# Shaping a minibinder for Staphylococcus aureus SAV1055

The target, the uncharacterized protein SAV1055: MSRKTYEKIANINGMFNMLEQQIIHSQDMAHFRSEFFYVNHEHRENYEALLIYYKNSIDNPIVDGACYILALPEIFNSVDVFESELPFSWVYDENGITETMKSLSIPLQYLVAAALEVTDVNIFKPSGFTMGMNNWNIAQMRIFWQYTAIIRKEAL

The starting design, a 65-residue minibinder: MTEEDFKKMDNMELVRAFYRAVRAYKAGGLREDDPAYRLLHSLYFFIHANHPDLFILMYAFLRRL

Predicted structure:
Amino acid sequence: MSRKTYEKIANINGMFNMLEQQIIHSQDMAHFRSEFFYVNHEHRENYEALLIYYKNSIDNPIVDGACYILALPEIFNSVDVFESELPFSWVYDENGITETMKSLSIPLQYLVAAALEVTDVNIFKPSGFTMGMNNWNIAQMRIFWQYTAIIRKEAL
Amino acid sequence: MTEEDFKKMDNMELVRAFYRAVRAYKAGGLREDDPAYRLLHSLYFFIHANHPDLFILMYAFLRRL
Repeated sequence: MSRKTYEKIANINGMFNMLEQQIIHSQDMAHFRSEFFYVNHEHRENYEALLIYYKNSIDNPIVDGACYILALPEIFNSVDVFESELPFSWVYDENGITETMKSLSIPLQYLVAAALEVTDVNIFKPSGFTMGMNNWNIAQMRIFWQYTAIIRKEAL
Repeated sequence: MTEEDFKKMDNMELVRAFYRAVRAYKAGGLREDDPAYRLLHSLYFFIHANHPDLFILMYAFLRRL
């Protein structure tokens, strides 16, 4: 067996594929909050990972809901969420809205802003909620409604 | 870092170490001769053997590559 064959088996693609097969065959993954709205299976998988990562997230609706937003593939793949103490720590600081927040697509900026506004962070001008309601497509509105249901500990 | 070091780490320390190794590997240009890759590889197999509850986290991190 050549060195290239061995290296291919042991490389990143092999590691990823092994996990993927194990996760696909897991019945617990298939049932994780299956009644919630997700944009795709990656959103749900990211959400489960974030809830394991952020301690006490299931018992804290605000952290739980923030993980649901962070799990959206565009955000999850663009933001260094795992270096933050709290799920939304990357959005703003003492200097205002961060360049990381500004790097998101406009509808997602409104969504993150609206989520923060629900938890009484009122720093966005114009309001993310107002702008979102005028600009979100149906899937984005469903994301926001699911988020508010999680915050209130309600099934949507 | 060695297997002895990993045995002393709790789950979140392991996960953060793995995440940082993945990030460093990506930032270094995805080279398999990068020390970050060696660390990533060692952590992967240790976590895979010992912590099946963390598979979804590793999966999510590797997908970011």

The binder meets the site with three helices. Helix 2 faces target Tyr53 and the acidic pair Asp80 and Glu83, while helix 3 covers target Ile12 and Met15. Helix 4 lies along a hydrophobic surface that includes target Phe16, Leu19, Ala49, Phe76 and Phe82, bordered by Glu42 and Glu45.

All structures and binding effects described here are computed predictions, not measurements. Each candidate edits the binder and is compared with the working design, the best one so far.

## Where helices 3 and 4 meet the target

The candidate Tyr44→Arg + Tyr59→Ala underperforms the start by a wide margin in silico and is dropped. Binder Tyr44 normally covers target Met15 and Leu19, while binder Tyr59 nestles among target Phe16, Leu19 and Ile23 and hydrogen-bonds to Glu20. The edited complex cannot be modelled reliably. Stripping two rings from a nonpolar surface is a plausible cause, but their effects cannot be separated.

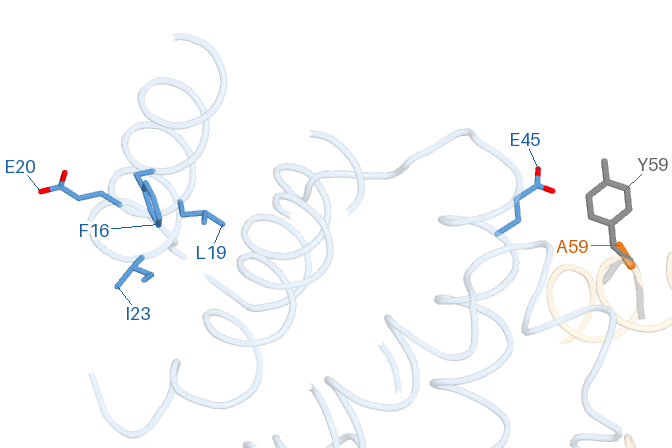
Tyr59→Ala beside target Phe16, Leu19, Glu20 and Ile23, with the old side chain gray, the new one orange and target residues blue. The close-ups each come from a single predicted structure, whose polar contacts are dashed; a bond that most other predictions lack is treated as absent in the text.

Tyr44→Trp + His48→Ile + Arg63→Lys also underperforms heavily. In the working design, binder His48 hydrogen-bonds to target Gln22, and binder Arg63 forms salt bridges with target Glu42 and Glu45 and a hydrogen bond to Asn46. No dependable pose emerges. Lysine may fail to reproduce arginine's network, isoleucine cannot replace the histidine's hydrogen bond, and tryptophan may fit poorly.

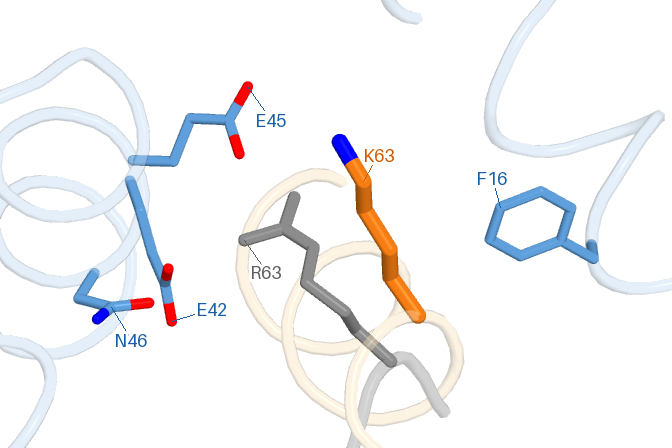
Arg63→Lys with target Phe16, Glu42, Glu45 and Asn46.

Leu57→Val performs on a par with the working design and is not kept. The shorter side chain retains target Ala49 and Ile52 but trades Phe82 for Tyr53. The binder shifts, gaining a hydrogen bond to the target Ile52 backbone and losing those to Tyr53 and Asp80, changes that may cancel.

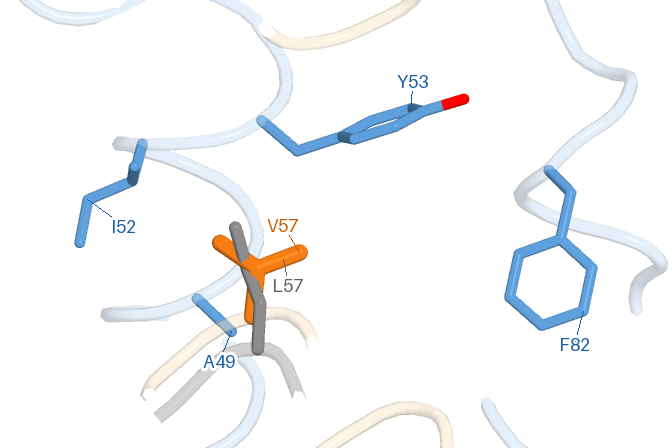
Leu57→Val among target Ala49, Ile52, Tyr53 and Phe82.

With Leu40→Ile + Asp53→Glu + Phe61→Ile, the candidate far outperforms the start in silico and becomes the working design. Each position keeps its target partners: Ile12 and Met15 for position 40, a glancing Ile52 for position 53, and Phe82 for position 61. Among changes elsewhere, binder Val15 now reaches target Phe82. A better fit around that ring is possible, but the contacts neither explain so large a gain nor single out an edit.

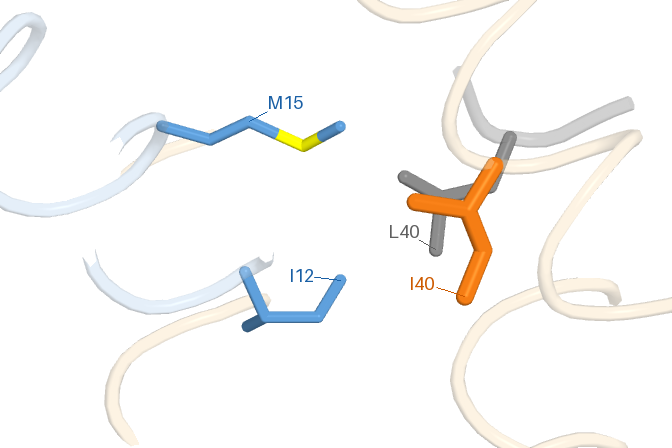
Leu40→Ile against target Ile12 and Met15.

His48→Gln + Ala60→Trp probably underperforms, and is set aside. Tryptophan adds target Phe82 to alanine's contact with Phe76, but glutamine only grazes target Met18 and Gln22, losing the histidine's hydrogen bond. A salt bridge from binder Arg23 to target Glu83 also disappears, so the extra packing may not repay the losses.

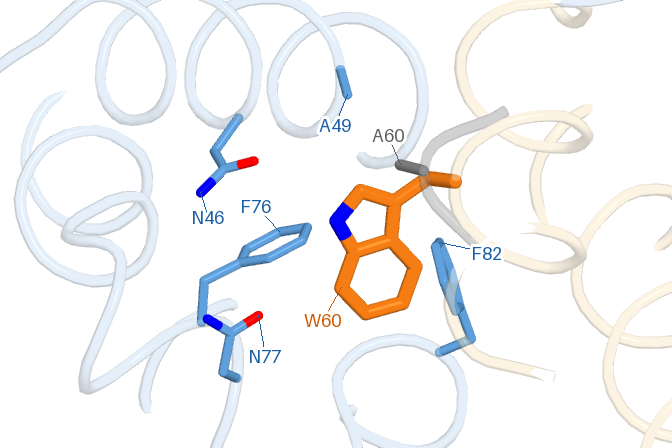
Ala60→Trp near target Ala49, Phe76 and Phe82.

His41→Trp + Arg63→Tyr + Arg64→Ile underperforms severely in silico. Beforehand, binder His41 rests against target Ala10 and Met15, binder Arg63 pairs with target Glu45, and binder Arg64 touches target Asn77. The new arrangement is too uncertain to read, though removing positive charge beside an acidic patch could contribute.

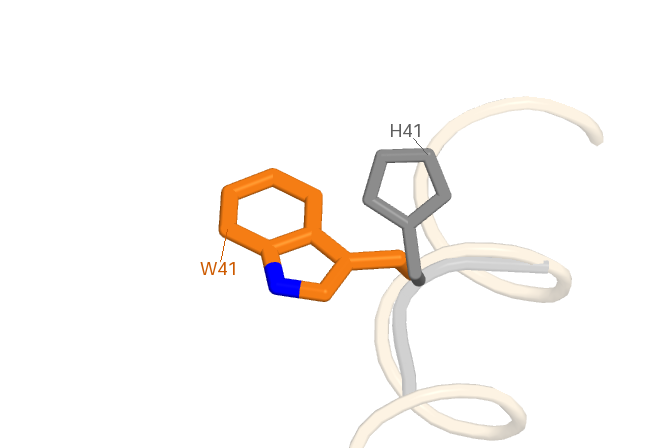
His41→Trp, with the old binder laid onto the new pose and no target residue close enough to draw.

## Helix 2 and the rim of the site

The candidate Tyr19→Arg + Leu54→Val + Ala60→Tyr greatly underperforms and is dropped. Binder Tyr19 ordinarily hydrogen-bonds to target Asp80 and leans on Phe82, whereas binder Leu54 only skims target Ile52. Without a trustworthy pose, loss of that tyrosine and crowding near target Phe76 both remain conjectures.

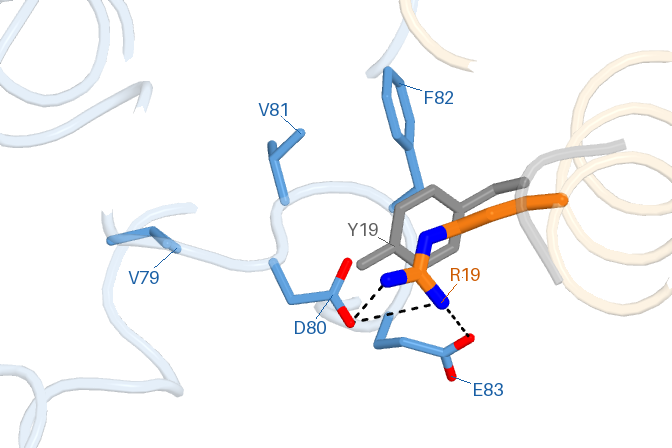
Tyr19→Arg beside target Asp80, Phe82 and Glu83.

His41→Ile leaves performance about level, so histidine stays. Isoleucine keeps target Met15 and exchanges Ala10 for Tyr6, suggesting that nonpolar contact suffices here.

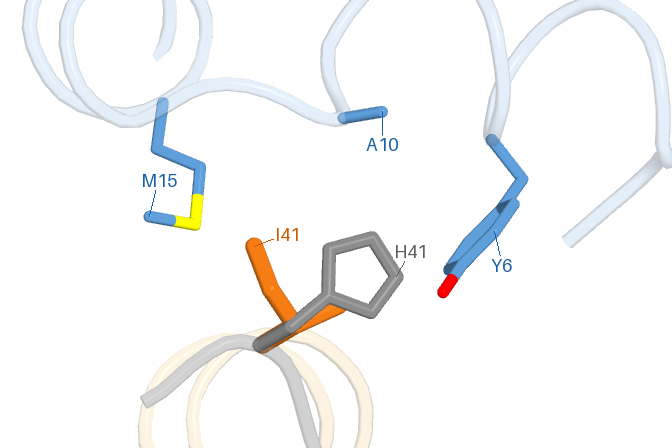
His41→Ile with target Tyr6, Ala10 and Met15.

Arg23→Lys outperforms the working design in silico and is carried forward. Arginine forms salt bridges with target Asp80 and Glu83, while lysine keeps only Asp80. The gain belongs to this single edit, yet the contacts do not explain it. More salt bridges need not mean better predicted binding.

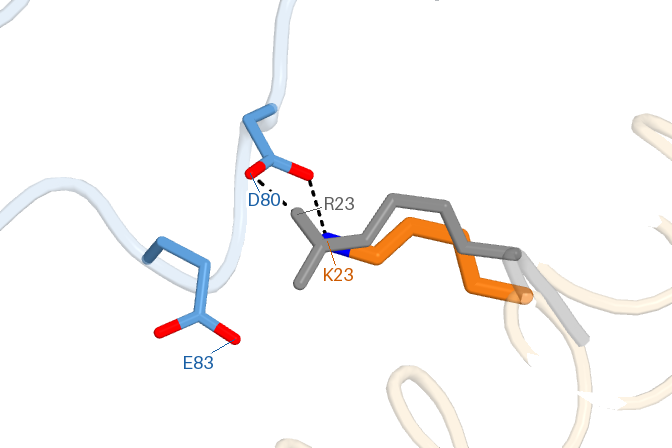
Arg23→Lys facing target Asp80 and Glu83.

Asn11→Phe + Arg64→Ile roughly matches the new working design and is not adopted. Where asparagine hardly reaches target Lys55, phenylalanine lies against both Lys55 and Tyr53. Isoleucine, however, gives up arginine's hydrogen bonds to the target backbone at Phe76 and Val79 and finds no lasting partner. A gain may be offsetting a loss.

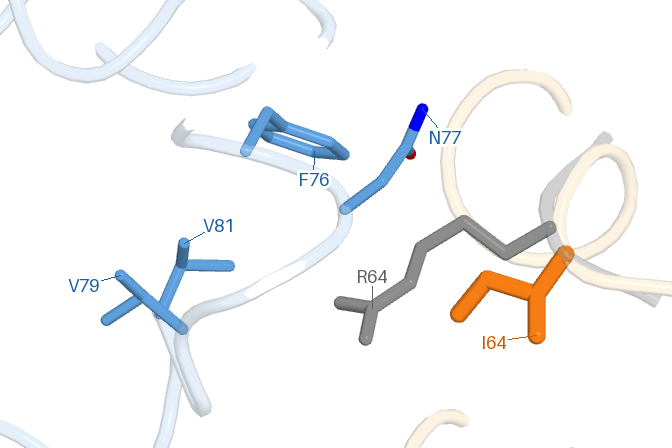
Arg64→Ile near target Phe76, Asn77, Val79 and Val81.

Glu53→Ile underperforms in silico, so glutamate remains. Both side chains merely brush target Ile52, leaving no direct explanation. Contacts shift elsewhere, with binder Phe55 losing target Leu19, for example. A β-branched hydrophobic residue may suit this peripheral helical position less well.

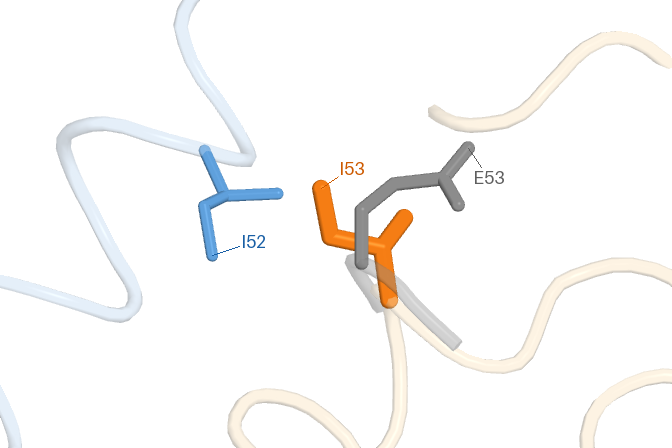
Glu53→Ile next to target Ile52.

## The hydrophobic surface and its borders

Phe55→Asn + Ala60→Val outperforms the working design in silico, and both edits are kept. Asparagine maintains contact with target Leu19 and turns the ring's contact with Gln22 into a hydrogen bond. Valine reaches target Ala49 as well as Phe76, perhaps filling a small gap. Either edit could supply the gain, which comes although binder Tyr59 loses its hydrogen bond to target Glu20.

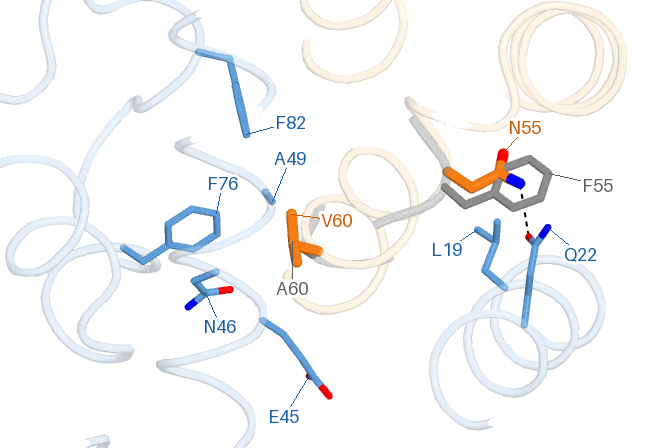
Phe55→Asn + Ala60→Val with target Leu19, Gln22, Ala49 and Phe76.

Tyr37→Ile makes little difference and is not retained. Tyrosine touches target Ile12, while isoleucine has no consistent partner. That contact appears dispensable, perhaps because binder Tyr25 and Ile40 also cover the same residue.

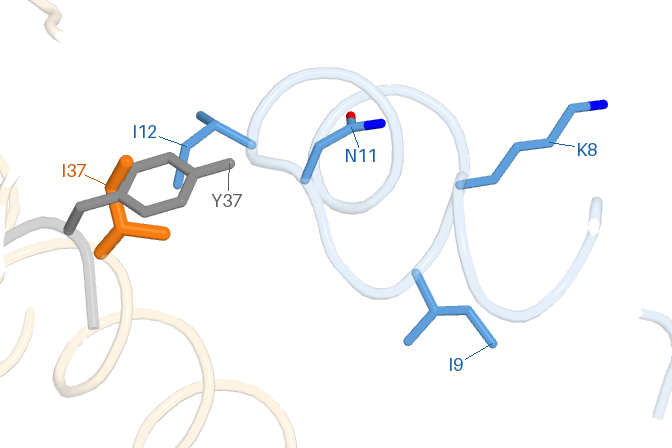
Tyr37→Ile near target Lys8, Ile9, Asn11 and Ile12.

Arg20→Lys + Tyr59→Phe comes out about even, and the working design stands. Lysine still touches target Glu83 but without arginine's salt bridge, while binder Arg16 gains one with target Glu85. Phenylalanine preserves the contacts with target Phe16, Leu19, Glu20 and Ile23, suggesting that the ring matters more than its hydroxyl.

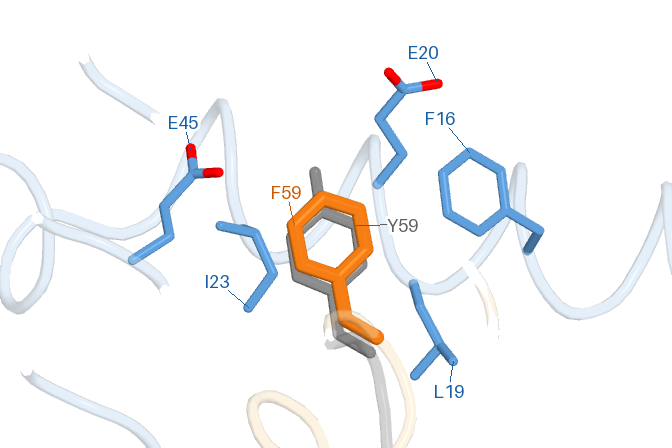
Tyr59→Phe among target Phe16, Leu19, Glu20 and Ile23.

## The interface as a whole

The best design overall: MTEEDFKKMDNMELVRAFYRAVKAYKAGGLREDDPAYRLIHSLYFFIHANHPELNILMYVILRRL

It carries Arg23→Lys + Leu40→Ile + Asp53→Glu + Phe55→Asn + Ala60→Val + Phe61→Ile. It far outperforms the start in silico, with a confidently predicted interface.

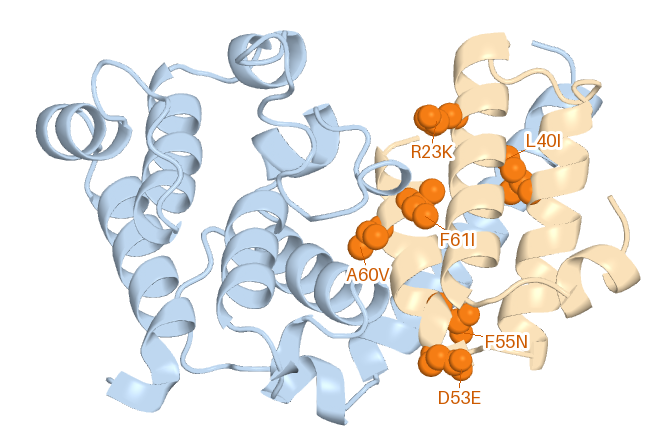
The final complex, with the target pale blue, the binder pale orange and side chains that differ from the start as orange spheres.

The predictions favor a hydrophobic face on binder helix 4: an aromatic ring at 59 against target Phe16 and Leu19, and aliphatic side chains at binder positions 56, 57, 60 and 61 across target Ala49, Phe76 and Phe82. On helix 3, binder Ile40 and Tyr44 cover target Ile12 and Met15, while binder positions 37 and 41 tolerate isoleucine.

Around this core they favor matched polar groups: binder Tyr19 and Lys23 toward target Asp80, binder Asn55 toward target Gln22, and binder Arg63 toward target Glu42, Glu45 and Asn46.

They disfavor isoleucine in place of binder Glu53. On the weaker evidence of combined edits, they also argue against large aromatics at binder position 60 and against replacing binder Tyr19, Tyr44, Arg63 or the ring at 59.